Q: An arginine on a target loop faces both a glutamate and another arginine from the binder. The target is bacterial 2-iminobutanoate/2-iminopropanoate deaminase: MKEVIATPNAPQAIGPYSQARMFGDYLFTSGQIAIDPRTGEVVAGGIEAQSVQVMENLRQVLLAGGMSFDDVVKTTVFITNMDDFAAVNEVYGRYFTGKLPARSCVGVANLPKGVLVEIEVIAGSHSK

The starting minibinder is: SELEEREQELVRRAVSAFIAEGLFDSMFKLRPAEDKAVAASKEKRRRFYEIVERYADRFERMKAELGPEEYKRELKKAAEELIRRLEELVR

Computed backbone of the complex, before any changes:
Amino acid sequence: MKEVIATPNAPQAIGPYSQARMFGDYLFTSGQIAIDPRTGEVVAGGIEAQSVQVMENLRQVLLAGGMSFDDVVKTTVFITNMDDFAAVNEVYGRYFTGKLPARSCVGVANLPKGVLVEIEVIAGSHSK
Amino acid sequence: SELEEREQELVRRAVSAFIAEGLFDSMFKLRPAEDKAVAASKEKRRRFYEIVERYADRFERMKAELGPEEYKRELKKAAEELIRRLEELVR
């Protein structure tokens, strides 16, 4: 199955991409940035506010695909300043209460709209 | 279980206000209370979202009526009050 996942509760796709795609039992999200879907704007504040908005956007995309953070098996975290890693990590950790997903965290030169953090995830069926 | 679109919008209104003013402690308490209410019963689920709606409406009125510094102080108080009521509901 190759379903397109869309929800008004996360930032609209404004280019040639989907918020997420399903393939088999797996859901693959686009990279989420700190846009508030209510305003269409990057949230005010620094790395903590942006990290929270990113994770809340991921929550909504996951929910639209019938999943939750408990189904996430892989995350990829992009940040523009590695000094922000501890702050991102503090927010990120609050969203995982069970088995932790595999994670990559990488520093990049720039992110869309000048945001500080972008996160994408892969989620799948429970293996139990 | 999947939440109704309206229920998700109500929570987003409150969460948006919390993120904008840096009220992360309140934000991180809201979601666990929501999970408990949804899991508990249809009545607690309904009551949870009624309370959230009243406070989201209040937050928006305060933002429209108060200057920025007064809004920040009053929002913090109202957010803490909301969390206390939601936690009491799901106790």
């Amino acid at each position: 199955m190759k379903e397109v996942i869309a929800t008004p509760n996360a930032p609209q796709a404004i280019g040639p991409y989907s918020q997420a795609r399903m393939f088999g039992d797996y859901l693959f999200t686009s990279g989420q940035i700190a846009i508030d879907p209510r305003t269409g704007e990057v949230v005010a504040g620094g790395i903590e506010a942006q990290s929270v908005q990113v994770m809340e956007n991921l929550r909504q995309v996951l929910l639209a695909g019938g999943m939750s953070f408990d189904d996430v098996v892989k995350t990829t975290v992009f940040i523009t300043n590695m000094d922000d890693f501890a702050a991102v990590n503090e927010v990120y950790g609050r969203y995982f209460t069970g088995k932790l997903p595999a994670r990559s965290c990488v520093g990049v030169a720039n992110l869309p709209k000048g945001v500080l953090v972008e996160i994408e995830v892969i989620a799948g069926s429970h293996s139990k | 279980s999947e939440l109704e679109e309206r229920e998700q919008e109500l929570v987003r209104r409150a969460v948006s206000a919390f993120i904008a003013e840096g009220l992360f402690d309140s934000m991180f308490k809201l979601r666990p209370a929501e999970d408990k209410a949804v899991a508990a019963s249809k009545e607690k689920r309904r009551r949870f979202y009624e309370i959230v709606e009243r406070y989201a409406d209040r937050f928006e009125r305060m933002k429209a009526e108060l200057g920025p510094e007064e809004y920040k102080r009053e929002l913090k108080k109202a957010a803490e009050e909301l969390i206390r009521r939601l936690e009491e509901l799901v106790r």

How do they meet?

A: That arginine is target R38, near binder E60 and R13. Binder helices 1 and 2 supply most other contacts, reaching target loops and a partly hydrophobic helical surface. The structures and every effect on binding come from computation rather than experiment.

Q: Each round edits the running best, initially this design. What about R13H in helix 1 with E60D in helix 3?

A: The pair is expected to hurt badly, and the binder cannot be placed reliably. Shorter aspartate may miss E60's salt bridge to target R38, but R13 also touches R38, so either edit could be responsible.

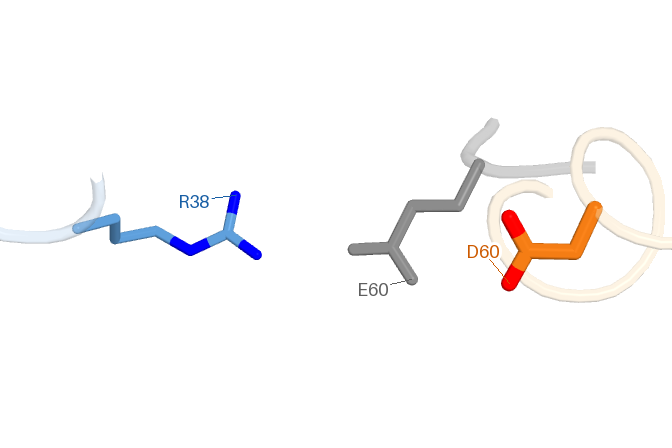
Binder E60D overlaid on the earlier pose near target R38, with the old side chain gray, the new orange and the target blue. These views use one predicted model apiece and draw its polar contacts as dashes; the text follows the consensus of the predictions, so the two can differ.

Q: And I19V in helix 1 with F28Y in helix 2?

A: These are expected to hurt greatly, leaving the pose uncertain. Binder I19 nestles among target V43, A49, V52 and Q53, while F28 meets target R94 and Y95. Valine may underfill its patch, though neither edit is isolated.

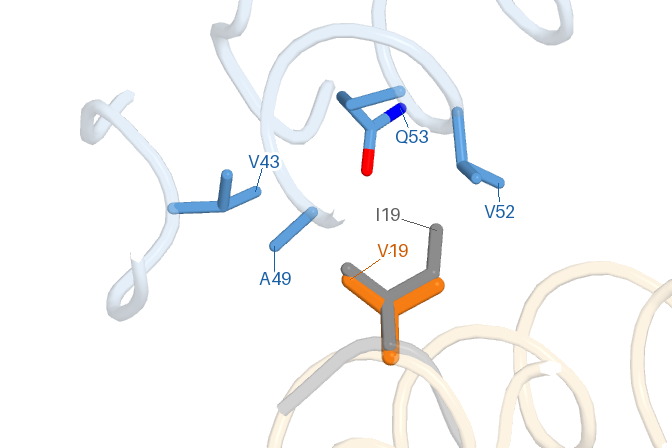
Binder I19V overlaid on the earlier pose near target V43, A49, V52 and Q53.

Q: What if R12S and R31N replace arginines in those same helices?

A: That should hurt severely, and no dependable pose emerges. At stake are binder R12's hydrogen bond to target N9 and R31's salt bridge to target E56, which short, neutral side chains may fail to replace.

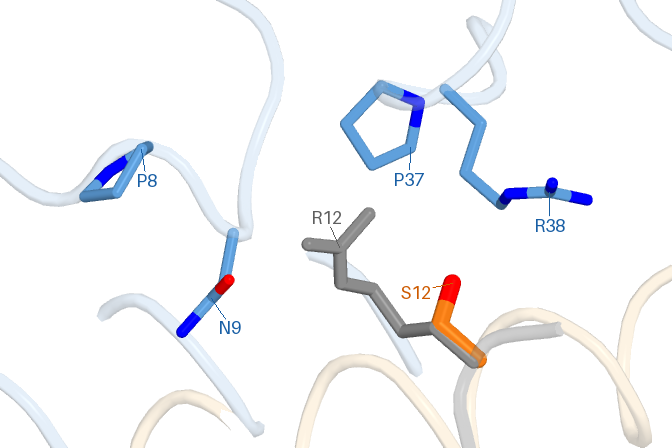
Binder R12S overlaid on the earlier pose near target P8, N9, P37 and R38.

Q: How about R12F alone?

A: It is expected to hurt. Phenylalanine's ring cannot keep the hydrogen bond to target N9, but without a reliable pose that explanation is tentative.

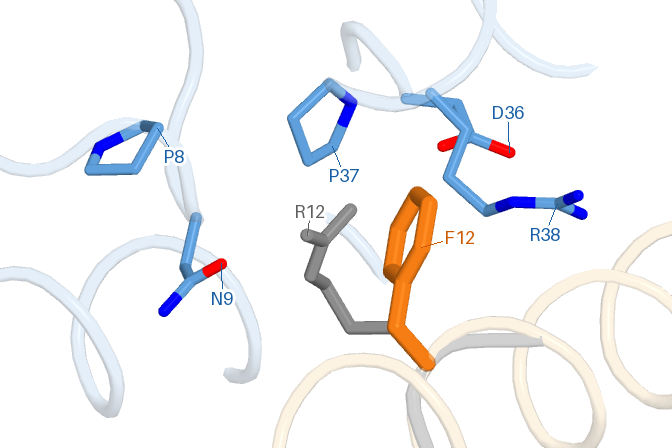
Binder R12F overlaid on the earlier pose near target N9, P37 and R38.

Q: What do E4M and L10I do in helix 1?

A: They are expected to help greatly, and both enter the running best. Binder M4 reaches target L63, where glutamate made no lasting contact; position 10 stays off the interface. Binder R12 also gains a hydrogen bond to the target's P8 backbone, while M27 and F28 gain contact with target E56 and V52, respectively. Methionine against leucine is a plausible hydrophobic gain, though the credit belongs to the pair.

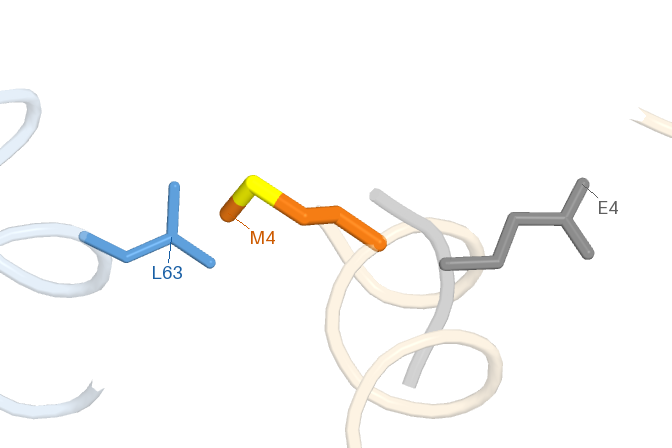
Binder E4M beside target L63.

Q: On that background, what about R13N?

A: Expect it to hurt badly, with no trustworthy pose. Binder R13 lies against target R38 despite their like charges, so its long side chain may supply packing that asparagine cannot.

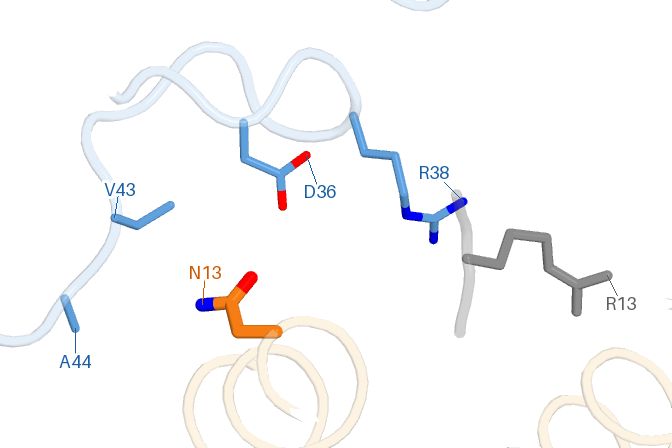
Binder R13N overlaid on the earlier pose near target D36, R38 and V43.

Q: And L3E with R12M, both in helix 1?

A: Together they are expected to help, and both carry forward. Position 3 has no steady contact either way. Binder M12 rests against target Q60, giving up arginine's contacts with target P8, N9, P37 and R38. Removing positive charge near R38 may outweigh the lost hydrogen bonds.

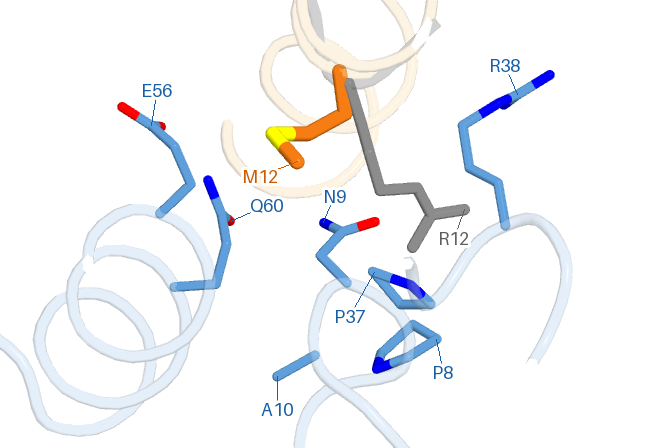
Binder R12M among target P8, N9, R38 and Q60.

Q: How does S16T in helix 1 fare with F28V?

A: The combination should hurt sharply, and its pose is unresolved. Threonine's extra methyl could disturb S16's hydrogen bond to target D36, while valine may fall short of target V52, R94 and Y95.

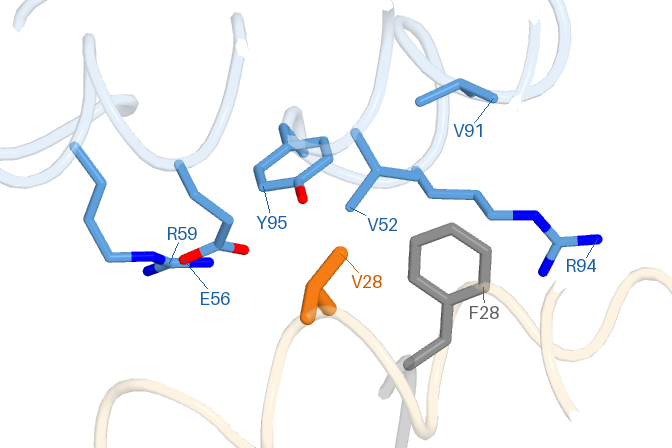
Binder F28V near target V52, R94 and Y95.

Q: What about E5D in helix 1 with F28Y?

A: Little change is expected, so the running best stands. Binder D5 keeps the backbone hydrogen bond with target N9 but loses target P8; Y28 keeps target V52 and R94 but loses Y95. Tyrosine seems tolerable here, casting suspicion on I19V in the earlier pair.

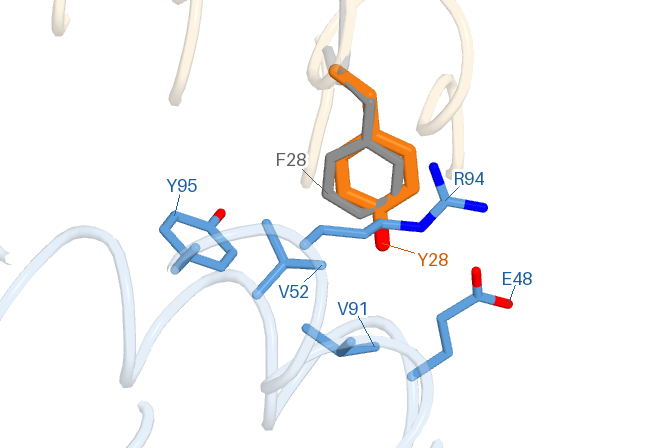
Binder F28Y near target V52, R94 and Y95.

Q: Suppose M12R restores the arginine?

A: That is expected to hurt heavily. Methionine's contact with target Q60 goes, and the pose becomes unreliable. Since binder E3 remains, this supports M12 itself in this background, though the contacts don't explain so large a drop.

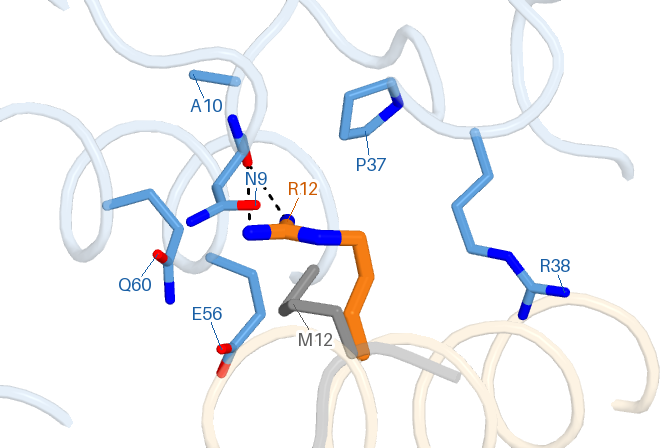
Binder M12R near target N9, R38 and Q60.

Q: What does F24R do in helix 2?

A: It is expected to hurt greatly. Binder F24 covers target E48, A49 and V52. Arginine forms salt bridges with target E48 and E90, but leaves A49 and V52 and approaches positive R94. Although binder M27 picks up target V52, the new charge pairs apparently cannot replace the ring's hydrophobic packing.

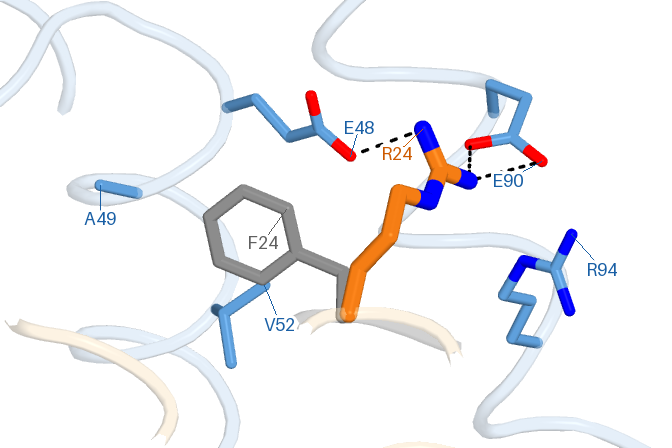
Binder F24R among target E48, A49, V52, E90 and R94.

Q: And F28Y with R31K?

A: This pair should hurt. Binder Y28 keeps phenylalanine's partners, but K31 loses the salt bridge to target E56 while staying beside positive R59. Binder I19 also loses target A49, and M27 gains target V52. The missing bridge is a likely cause, though not an isolated one.

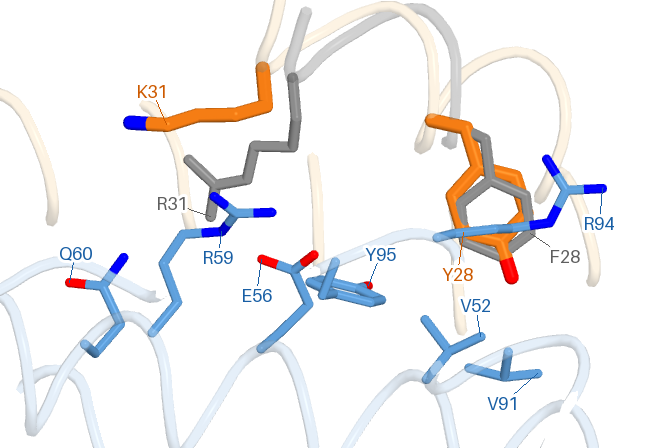
Binder F28Y and R31K near target V52, E56, R59, R94 and Y95.

Q: What about the helix 2 neighbors M27V and F28E?

A: They are expected to make little difference, and neither is kept. Binder M27 lies against target E56, whereas V27 only grazes target V52, E56 and Y95. Binder E28 keeps target R94 but loses V52 and Y95.

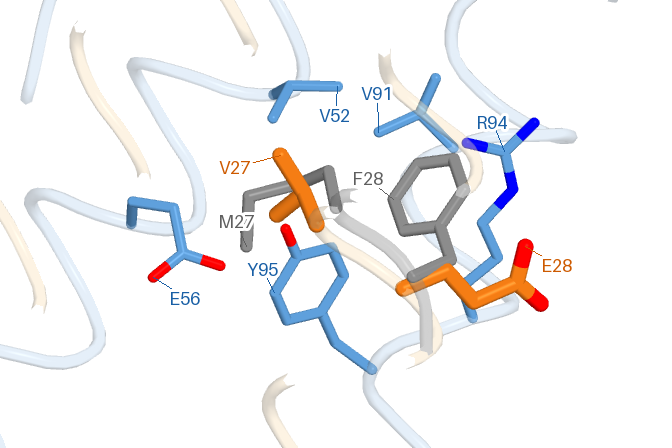
Binder M27V and F28E near target V52, E56, R94 and Y95.

Q: And M27V by itself?

A: It is expected to help, and joins the running best. Its faint contacts with target V52, E56 and Y95 don't explain the gain, though a compact side chain may fit more easily. The comparison suggests that F28E cancels this benefit in the previous round.

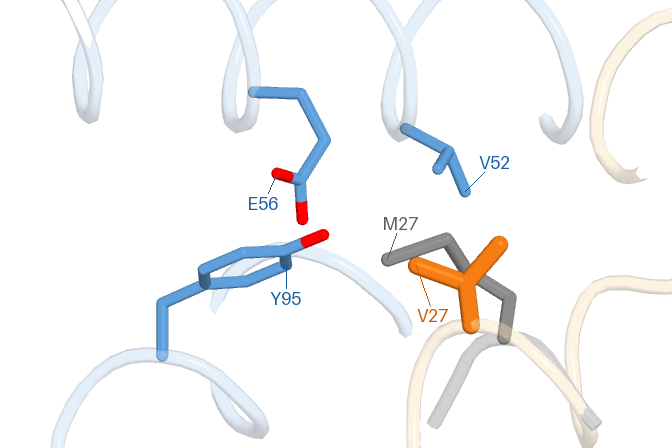
Binder M27V near target V52, E56 and Y95.

Q: What happens with R13E and R31Y?

A: They are expected to hurt severely. Binder E13 still touches target R38, but binder E60 loses its salt bridge there. Binder Y31 remains against target R59 and trades the E56 salt bridge for a hydrogen bond and packing. Removing like-charge pairings apparently fails to repay the lost bridges.

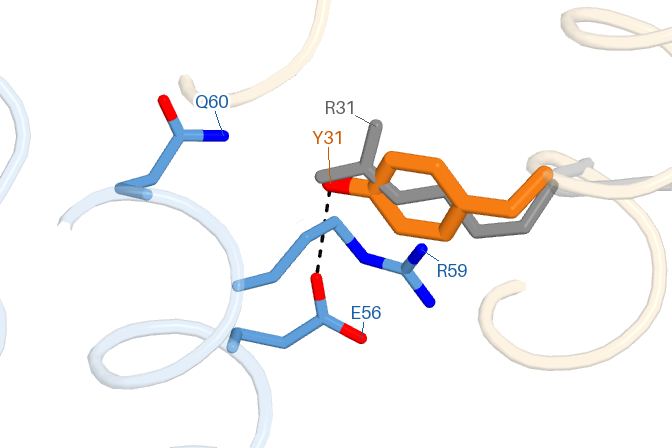
Binder R31Y near target E56, R59 and Q60.

Q: How about E5Y and Q8H in helix 1?

A: Expect them to hurt. Binder Y5 keeps the backbone hydrogen bond with target N9 but exchanges target P8 for A64. Binder H8, like glutamine, hydrogen-bonds to target Q60 and touches L63. Such similar contacts leave the cause unclear.

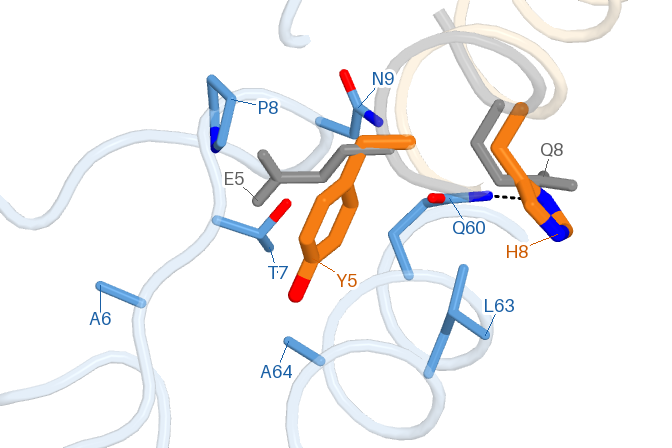
Binder E5Y and Q8H near target P8, N9, Q60, L63 and A64.

Q: What does M12L do?

A: It should hurt badly, leaving no credible pose. Hydrophobicity alone seems insufficient here: flexible, unbranched methionine may fit against target Q60 in a way that branched leucine and charged arginine cannot.

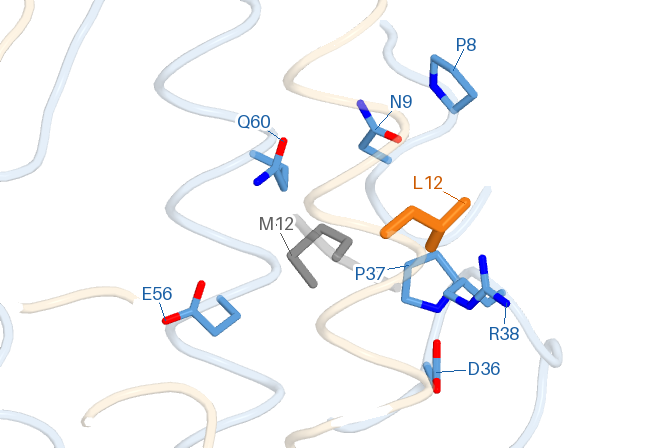
Binder M12L overlaid on the earlier pose near target N9, R38 and Q60.

Q: And R13M with F28L?

A: These are expected to hurt. Binder M13 still touches target R38, without the like charge, while L28 keeps target R94 and Y95 but loses V52. Reduced hydrophobic coverage may be the cost, though either edit could contribute.

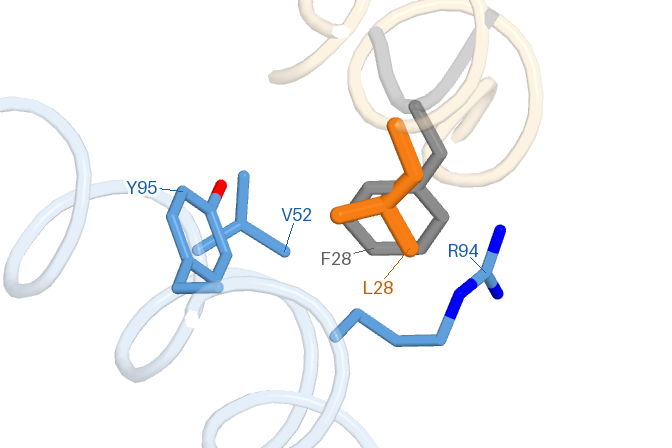
Binder F28L near target V52, R94 and Y95.

Q: What about Q8F with F28V?

A: The pair is expected to hurt greatly, and the pose shifts. Binder F8 still touches target Q60 but loses that hydrogen bond and leaves L63 for N9 and P37. Binder V28 retains only target R94. Target R38 now meets binder E9, M12 and S16 instead of R13, and binder E5 loses its bond to target N9. The original side chains may help hold the helices in register.

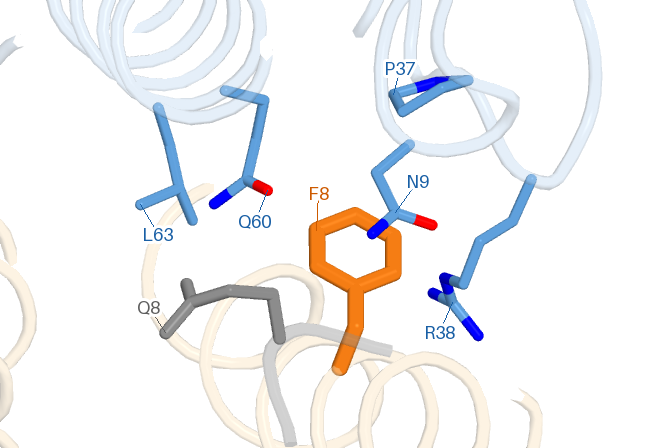
Binder Q8F among target N9, P37, R38, Q60 and L63.

Q: Which design is best overall?

A: The one carrying L3E, E4M, L10I, R12M and M27V. Its interface is confidently modelled, and it is predicted to bind far better than the start: SEEMEREQEIVMRAVSAFIAEGLFDSVFKLRPAEDKAVAASKEKRRRFYEIVERYADRFERMKAELGPEEYKRELKKAAEELIRRLEELVR

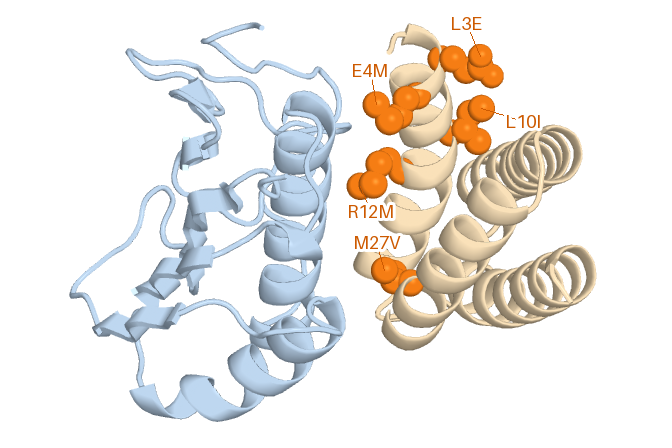
The final complex, with the target pale blue, the binder pale orange and side chains that differ from the start as orange spheres.

Q: What does this target want from a binder?

A: The predictions favor hydrophobic coverage of the target's helices. Binder I19, F24 and F28 surround target V52, with an aromatic ring at 28 extending to target R94 and Y95. Methionines at binder positions 4 and 12 meet target L63 and Q60, and compact valine suits position 27.

Around that core, they favor keeping the polar pairings: binder Q8 with target Q60, binder S16 with target D36, and salt bridges from binder R31 and E60 to target E56 and R38. Support for these, and for M4 and I19, comes only from paired edits.

They disfavor arginine at 24, leucine or a restored arginine at 12, and probably smaller side chains at 19 and 28. They also argue against removing an arginine merely because a like charge is nearby, since every variant replacing binder R13 or R31 is predicted to bind less well.